# Antibody substitutions against coenzyme PQQ synthesis protein D

The target is coenzyme PQQ synthesis protein D from Rickettsiella.

Target sequence: MIQENQFNLDAPIGLASGFRLQWEKSQARYVLLYPEGMITLNTTAAEILKLCDGYRSITTIISALHTQYKHGAILHLTEDTHHFLITALQKGWLTVF

Starting antibody Fv, numbered sequentially along each chain: VH: DVQLQESGPSLVKPSQTLSLTCSVTGDSITGKIWSWIRKFPGNRLEYMGFVFYEGIPYYNPSLKSRISITRDTSKNQYYLDLNSVTTEDTATYYCANSSDYYWGQGTLVTVSA VL: DIVLTQSPATLSVTPGNSVSLSCRASQSVGSFLHWYQQKSHESPRLLIKYASTLESGIPSRFSGSGSGTDFTLSINSVETEDFGMYFCQQEYSLPITFGGGTKLEIK

A model of the two together, with the target as the first chain:
């Protein structure tokens, strides 16, 4: 359940302070590191987080993801990416600038 | 079990704003993409845009800044506003659910002086 | 924008005969192409999704094929209720676009 208007969704999005996106060689996948631990990411989550650079809004992230990966079912890609970003903001993984 | 119903004026004068409502029953409008599509005389279809459950819209660049798609989750409705209309905006307007490929019945809007 | 070109614009057929409708994309859309039927005074009805998947409740005389840029909707043994407009739609990239339609009419 994602609440409306909790975040300025036109603002650029980036990793919150203390979070780092890192390639984990032993698992051959990206992880999200923070001071108290590590979060294992699936391929889609990692690709979305790479675009959260502090300069892109949600709309710009979705557009970049589509261009880079040429995903089919563009409306479903839009829904899934949007849900992920809002959830990551609520969890404090991401912040708006 | 999902039903979409368009409502609004059937006649709008040039330079005014065309405003339509889509009422949704059988599903909540949160969590899905809700679209507006129009069909011109001569059977050409144009995808106008959508609104997502946080109120974030997408608009077809062909409509530039003339279009606004919004929603009201308490009424389970979403809306189309098309500004500065001309006779070229005469069309049948449909609301649509992108996940299930459901369309409303359509409403003809004529733009005429 | 991805342009979808449907041909022919009008197709006349005697009931009982089979037909094929063409949709061509200006660039590859993979398999992310859908087919709709629209009869007079009705909303569009999904027939085929993802190029070849028959929608639930649609008669098996309808089938779809193709990928990339060239797609075909086939109707085996056309019935009188099949007359109307047929549209293809791509869901590969924004904006979503539609073909210009093929009118299927009685010969």
């Amino acid at each position: 359940m994602i609440q409306e208007n909790q975040f300025n969704l036109d603002a650029p999005i980036g990793l919150a302070s203390g979070f780092r996106l890192q390639w984990e060689k032993s698992q051959a996948r990206y992880v999200l590191l923070y001071p108290e631990g590590m979060i294992t990411l699936n391929t889609t989550a990692a690709e979305i987080l790479k675009l959260c650079d502090g300069y892109r809004s949600i709309t710009t992230i979705i557009s970049a993801l589509h261009t880079q990966y040429k995903h089919g079912a563009i409306l479903h890609l839009t829904e899934d990416t949007h849900h992920f970003l809002i959830t990551a903001l609520q969890k404090g993984w991401l912040t708006v600038f | 079990d999902v039903q979409l119903q368009e409502s609004g004026p059937s006649l709008v004068k040039p330079s005014q704003t065309l405003s339509l409502t889509c009422s949704v029953t059988g599903d909540s409008i949160t969590g899905k993409i809700w679209s507006w599509i129009r069909k011109f005389p001569g059977n050409r279809l144009e995808y106008m845009g959508f609104v997502f459950y946080e109120g974030i819209p997408y608009y077809n660049p062909s409509l530039k800044s003339r279009i606004s798609i919004t929603r009201d989750t308490s009424k389970n409705q979403y809306y189309l506003d098309l500004n500065s209309v001309t006779t070229e905006d005469t069309a049948t307007y449909y609301c649509a659910n992108s996940s299930d490929y459901y369309w409303g019945q359509g409403t003809l809007v004529t733009v005429s002086a | 924008d991805i342009v979808l070109t449907q041909s022919p614009a009008t197709l006349s057929v005697t009931p009982g005969n089979s037909v094929s409708l063409s949709c061509r994309a200006s660039q590859s859309v993979g398999s992310f192409l859908h087919w709709y039927q629209q009869k007079s005074h009705e909303s569009p009805r999904l027939l085929i999704k993802y190029a070849s998947t028959l929608e639930s409740g649609i008669p098996s005389r309808f089938s779809g094929s193709g990928s990339g840029t060239d797609f075909t909707l086939s109707i085996n043994s056309v019935e009188t209720e099949d007359f109307g407009m047929y549209f293809c739609q791509q869901e590969y990239s924004l904006p979503i676009t539609f073909g210009g339609g093929t009118k299927l009419e009685i010969k």

All structures and binding effects described here are predicted by computation, not measured.

## Candidate 1

Q: What is the effect of tyrosine in place of light-chain Glu91, in CDR-L3?

A: It is predicted to diminish binding. Glu91 packs against target Ala73 and forms a backbone-to-backbone hydrogen bond with Ile74. The variant has no reliable pose, but a ring may crowd this close approach.

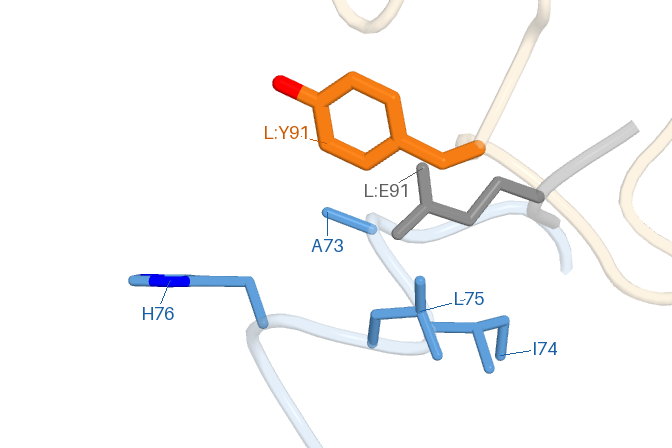
Tyrosine (new, orange) in place of light-chain Glu91 (old, gray), with target Ala73, Ile74, Leu75 and His76 (blue). These views use one predicted model apiece and draw its polar contacts as dashes; the discussion ignores those that don't recur across predictions.

## Candidate 2

Q: What about phenylalanine in place of light-chain Glu91, with leucine in place of light-chain Ser93?

A: The pair underperforms in silico, and its placement is uncertain. Ser93 only grazes target His66 and Ile74. Another ring at 91 may be the problem, though the two effects cannot be separated.

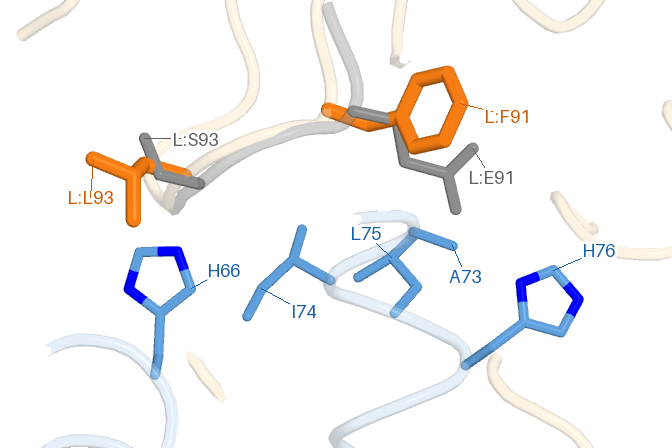
Phenylalanine and leucine in place of light-chain Glu91 and Ser93, overlaid on the earlier pose near target His66 and Ala73 to His76.

## Candidate 3

Q: How does leucine fare in place of light-chain Glu91?

A: This candidate is expected to be a weaker binder, and it too lacks a dependable pose. Leucine is smaller than either ring, so bulk alone is an unlikely explanation. Glutamate's polar tip may matter beside target residues 73 to 76.

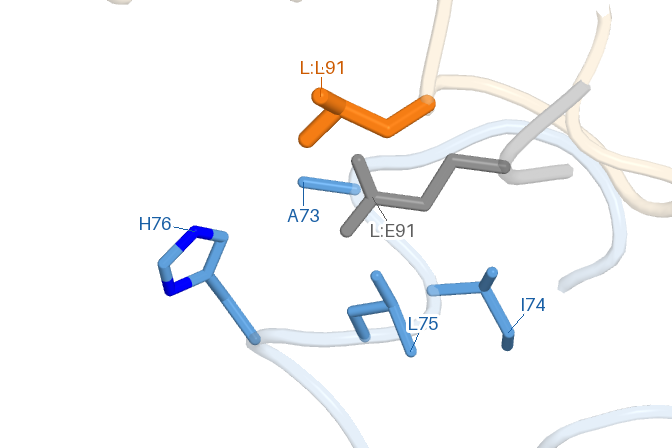
Leucine in place of light-chain Glu91, with target Ala73 to His76.

## Candidate 4

Q: What follows from aspartate in place of heavy-chain Ser99, in CDR-H3, and arginine in place of light-chain Leu94?

A: Together they are predicted to diminish binding. Ser99 hydrogen-bonds to target Glu79, while Leu94 rests on target Ile74. The new geometry is unresolved, but aspartate could repel Glu79, and arginine may suit a nonpolar contact poorly.

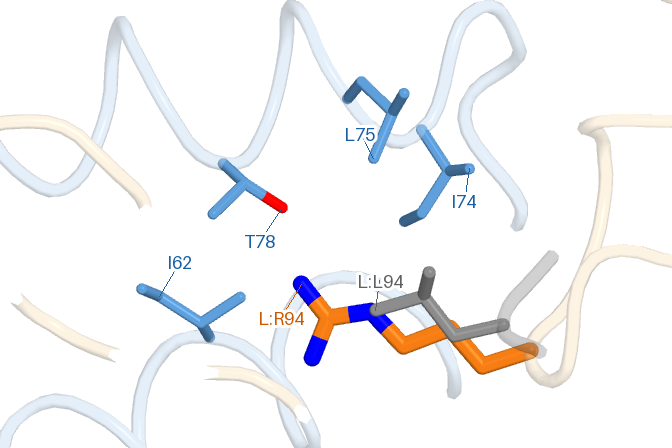
Arginine in place of light-chain Leu94, overlaid on the earlier pose near target Ile62, Ile74, Leu75 and Thr78.

## Candidate 5

Q: What happens with asparagine in place of both heavy-chain Phe52, in CDR-H2, and light-chain Tyr92?

A: A weaker binder is expected. Phe52 lies against Glu79 and His82 on a target helix, and Tyr92 packs on target Lys70 and hydrogen-bonds to its backbone. No trustworthy pose emerges, but asparagine may be too short for either role.

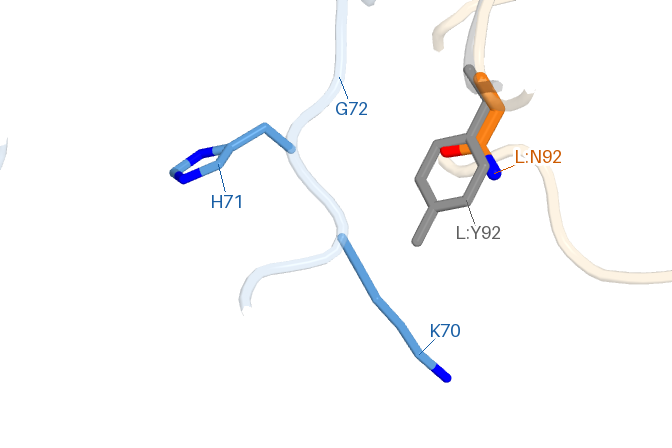
Asparagine in place of light-chain Tyr92, overlaid on the earlier pose near target Lys70, His71 and Gly72.

## Candidate 6

Q: How does the design respond to alanine in place of heavy-chain Ile33, in CDR-H1, and tyrosine in place of light-chain Leu94?

A: It underperforms in silico. Ile33 covers target Leu75, Thr78 and Glu79, and its backbone hydrogen-bonds to Glu79. Alanine could leave a gap, or tyrosine could crowd target Ile74, but the pose is too uncertain to tell.

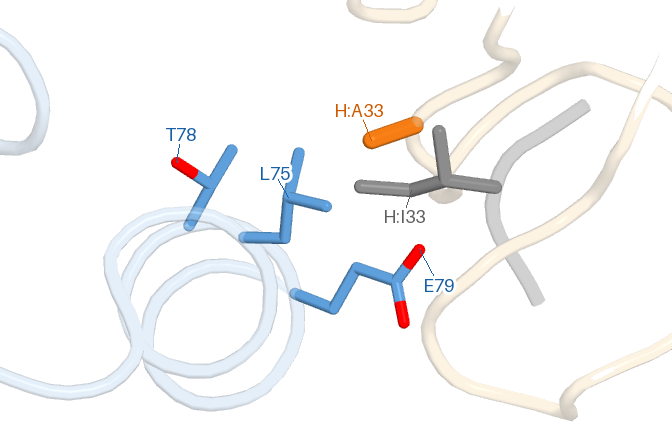
Alanine in place of heavy-chain Ile33, with target Leu75, Thr78 and Glu79.

## Candidate 7

Q: What comes of isoleucine in place of heavy-chain Thr30, in CDR-H1, and valine in place of light-chain Phe32, in CDR-L1?

A: The pair is predicted to boost binding, and both substitutions are carried forward. Thr30 has no consistent contact, whereas Ile30 brushes target Ile2 and Gln3. Val32 sits on the target's Gly72 and Ala73 loop, as phenylalanine does.

Elsewhere, light-chain Glu91 gains a hydrogen bond to the target His76 backbone, and heavy-chain Glu54 stops packing on target His82. These modest changes do not clearly explain the gain.

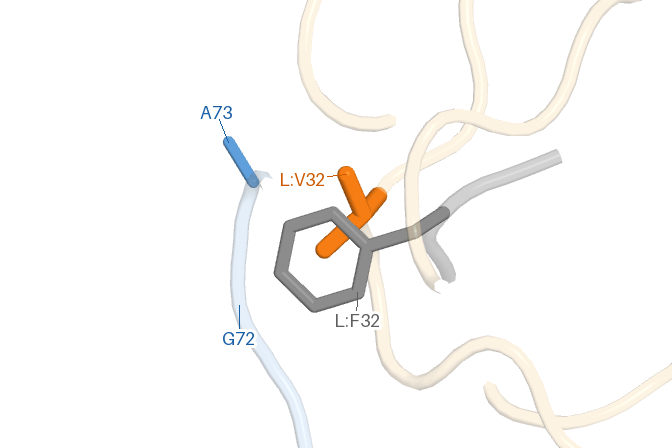
Valine in place of light-chain Phe32, with target Gly72 and Ala73.

## Candidate 8

Q: What does phenylalanine do in place of light-chain Val32?

A: Predicted binding is about the same, and valine stays. Either nonpolar side chain covers target Gly72 and Ala73. This points to heavy-chain Ile30 as the likelier source of the previous gain, despite its light contact.

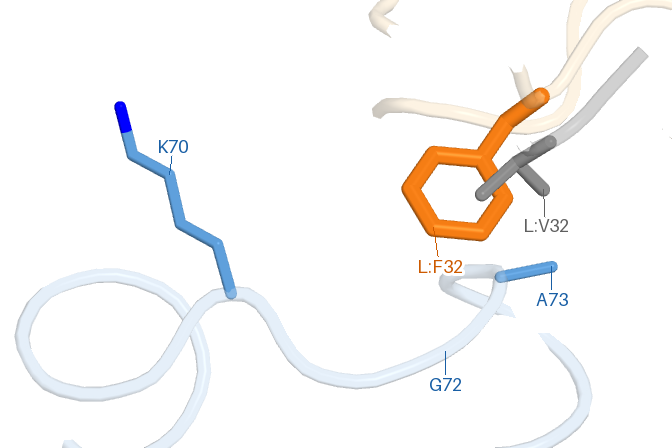
Phenylalanine in place of light-chain Val32, with target Lys70, Gly72 and Ala73.

## Candidate 9

Q: How do glutamine in place of light-chain Tyr92 and tryptophan in place of light-chain Ser93 fare?

A: They underperform the best design so far in silico, with no settled pose. In that design, Tyr92 leans on target His71 and Ser93 skims target Ile74. Glutamine may give up useful packing, or tryptophan may lack room.

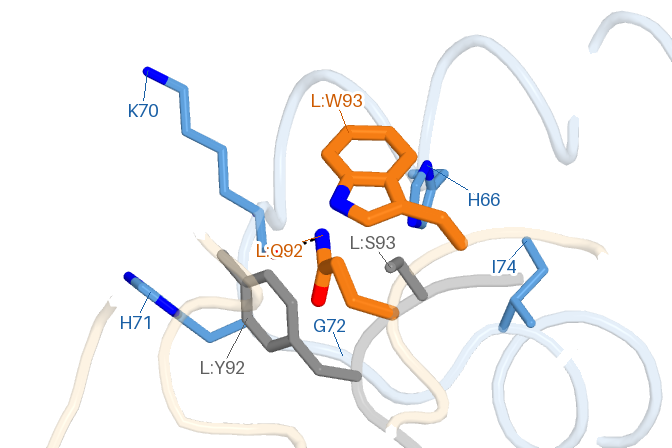
Glutamine and tryptophan in place of light-chain Tyr92 and Ser93, with target His66, Lys70, His71, Gly72 and Ile74.

## Candidate 10

Q: What is the effect of glutamine in place of heavy-chain Phe52 and tryptophan in place of light-chain Glu91?

A: The result is expected to be a far weaker binder. Phe52 now spans target Thr78, Glu79 and His82. Glu91 packs on target Ala73 and Leu75 and, besides its Ile74 bond, hydrogen-bonds to His76 and the backbones of Leu75 and His76. The variant cannot be placed reliably, but both sets of contacts probably suffer.

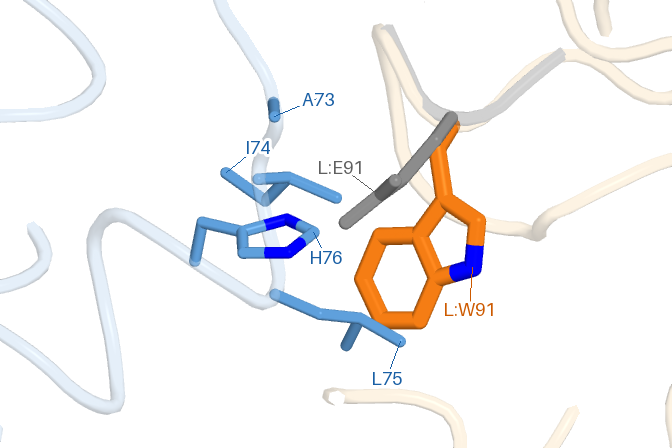
Tryptophan in place of light-chain Glu91, overlaid on the earlier pose near target Ala73 to His76.

## Candidate 11

Q: What about glycine in place of heavy-chain Tyr101, in CDR-H3, and asparagine in place of light-chain Val32?

A: This combination is predicted to diminish binding, and its pose is doubtful. Glycine removes the ring that packs on target His76, while asparagine puts a polar group where valine covers target Gly72 and Ala73. Either could be responsible.

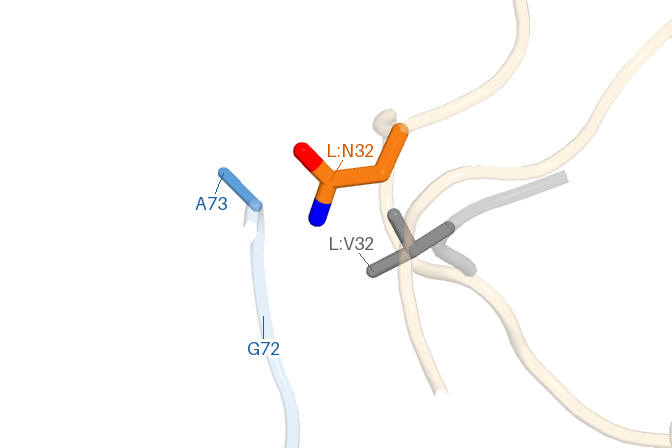
Asparagine in place of light-chain Val32, with target Gly72 and Ala73.

## Candidate 12

Q: What follows from histidine in place of heavy-chain Ile33 and isoleucine in place of light-chain Glu91?

A: The candidate underperforms by a wide margin in silico. Without a credible pose, the causes are inferred: histidine may fit poorly against target Leu75 and Thr78, and isoleucine cannot make glutamate's side-chain hydrogen bonds.

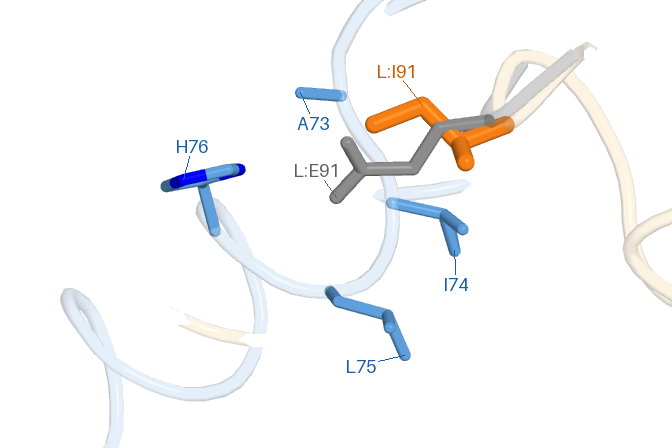
Isoleucine in place of light-chain Glu91, overlaid on the earlier pose near target Ala73 to His76.

## Candidate 13

Q: How does arginine fare in place of light-chain Tyr92?

A: It is expected to make a far stronger binder, and it joins the best design so far. Where tyrosine packs on target His71, arginine packs on His66 and Lys70. It hydrogen-bonds to the backbones of target His66, Tyr69 and Gly72, and its own backbone bonds to His66. Its reach and multiple donors plausibly suit the carbonyls where helix gives way to loop.

Heavy-chain Arg71 also gains a salt bridge with target Glu4, and light-chain Ser31 gains hydrogen bonds to target His71. Light-chain Glu91 loses its bonds to the target Leu75 and His76 backbones.

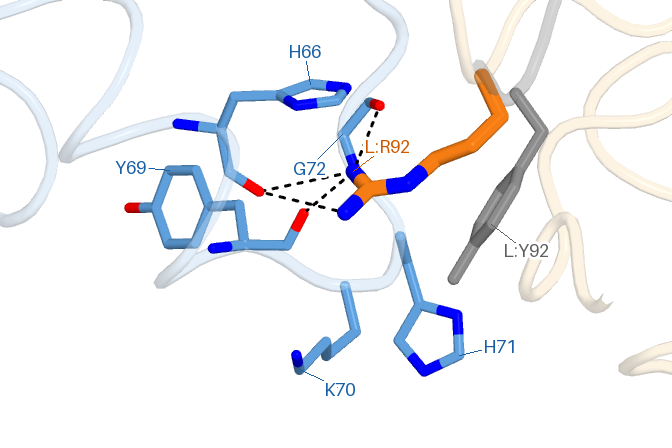
Arginine in place of light-chain Tyr92, with target His66 and Tyr69 to Gly72.

## Candidate 14

Q: What happens with isoleucine in place of heavy-chain Gly31 and glutamate in place of heavy-chain Tyr101?

A: Binding is predicted to diminish. Gly31 only skims target Ile2 and Glu79, whereas Ile31 packs on Ile2. However, Glu101 loses tyrosine's contact with target His76, and heavy-chain Ser99 loses its backbone hydrogen bond to that histidine. The losses may outweigh the added packing.

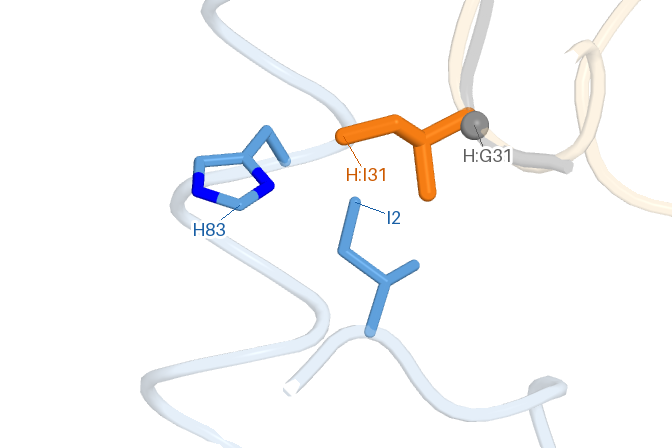
Isoleucine in place of heavy-chain Gly31, with target Ile2 and His83.

## Candidate 15

Q: What comes of arginine in place of heavy-chain Gly55 and histidine in place of heavy-chain Pro57, both in CDR-H2?

A: The pair outperforms the best design so far in silico, and both are kept. Neither original residue touches the target consistently. Arg55 forms a salt bridge with target Asp10, while His57 makes no lasting contact. The bridge is a plausible contributor, but neither substitution is tested alone.

The pose also shifts. Heavy-chain Tyr53 trades target Asn5 and Ile86 for Glu4, heavy-chain Ile56 gains packing on target Ile62, and heavy-chain Glu54 loses its hydrogen bond to target Asn5. Light-chain Ser93 now hydrogen-bonds to target Lys70.

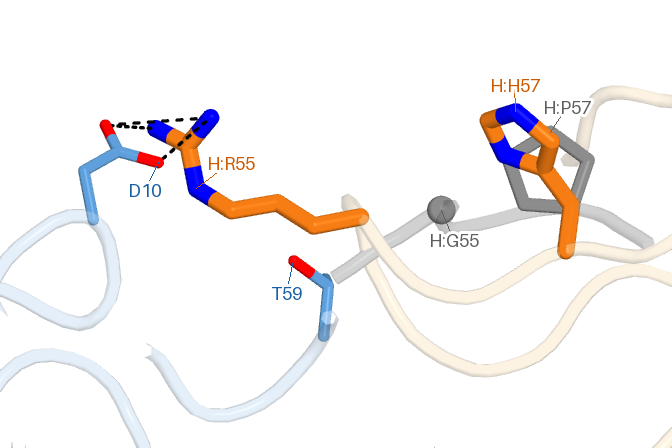
Arginine and histidine in place of heavy-chain Gly55 and Pro57, with the old binder overlaid on the new pose near target Asp10 and Thr59.

## The resulting design

Candidate 15 is the best overall, with a confidently modelled interface, and is expected to be a far stronger binder than the start. It carries heavy-chain Ile30, Arg55 and His57, and light-chain Val32 and Arg92.

Its sequence: VH: DVQLQESGPSLVKPSQTLSLTCSVTGDSIIGKIWSWIRKFPGNRLEYMGFVFYERIHYYNPSLKSRISITRDTSKNQYYLDLNSVTTEDTATYYCANSSDYYWGQGTLVTVSA VL: DIVLTQSPATLSVTPGNSVSLSCRASQSVGSVLHWYQQKSHESPRLLIKYASTLESGIPSRFSGSGSGTDFTLSINSVETEDFGMYFCQQERSLPITFGGGTKLEIK

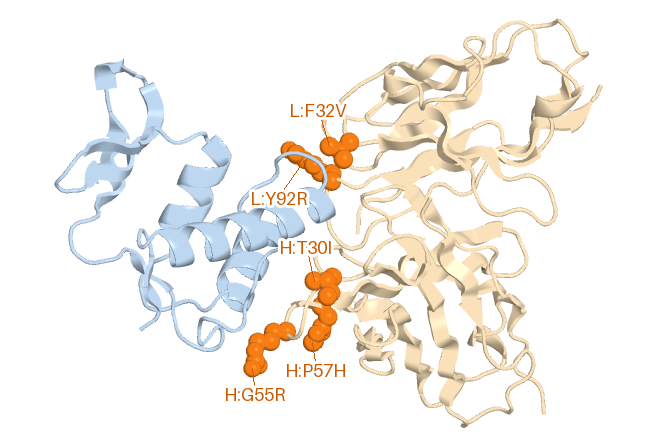
The final complex, with the target pale blue, the binder pale orange and side chains that differ from the start as orange spheres.

## What the predictions favor

Along the target's helical stretch from Ile74 to His82, the predictions favor nonpolar packing by heavy-chain Ile33, Phe50 and Phe52 and light-chain Leu94 and Ile96. Small, neutral heavy-chain Ser99 supplies hydrogen bonds to target His76 and Glu79.

At the target's Lys70 to Ala73 loop, they favor glutamate at light-chain 91, valine or phenylalanine at light-chain 32, and a long hydrogen-bond donor at light-chain 92. Arginine there gives the largest single predicted gain, although its final contacts center on target Lys70. Near the target's N-terminus, heavy-chain Ile30 and a positive charge facing target Asp10 appear helpful.

The clearest thing to avoid is an aromatic or aliphatic replacement for light-chain Glu91. Paired substitutions also caution, less decisively, against replacing heavy-chain Ile33, Phe52 or Tyr101 with small or polar residues, enlarging light-chain Ser93 or Leu94, or placing an acid beside target Glu79.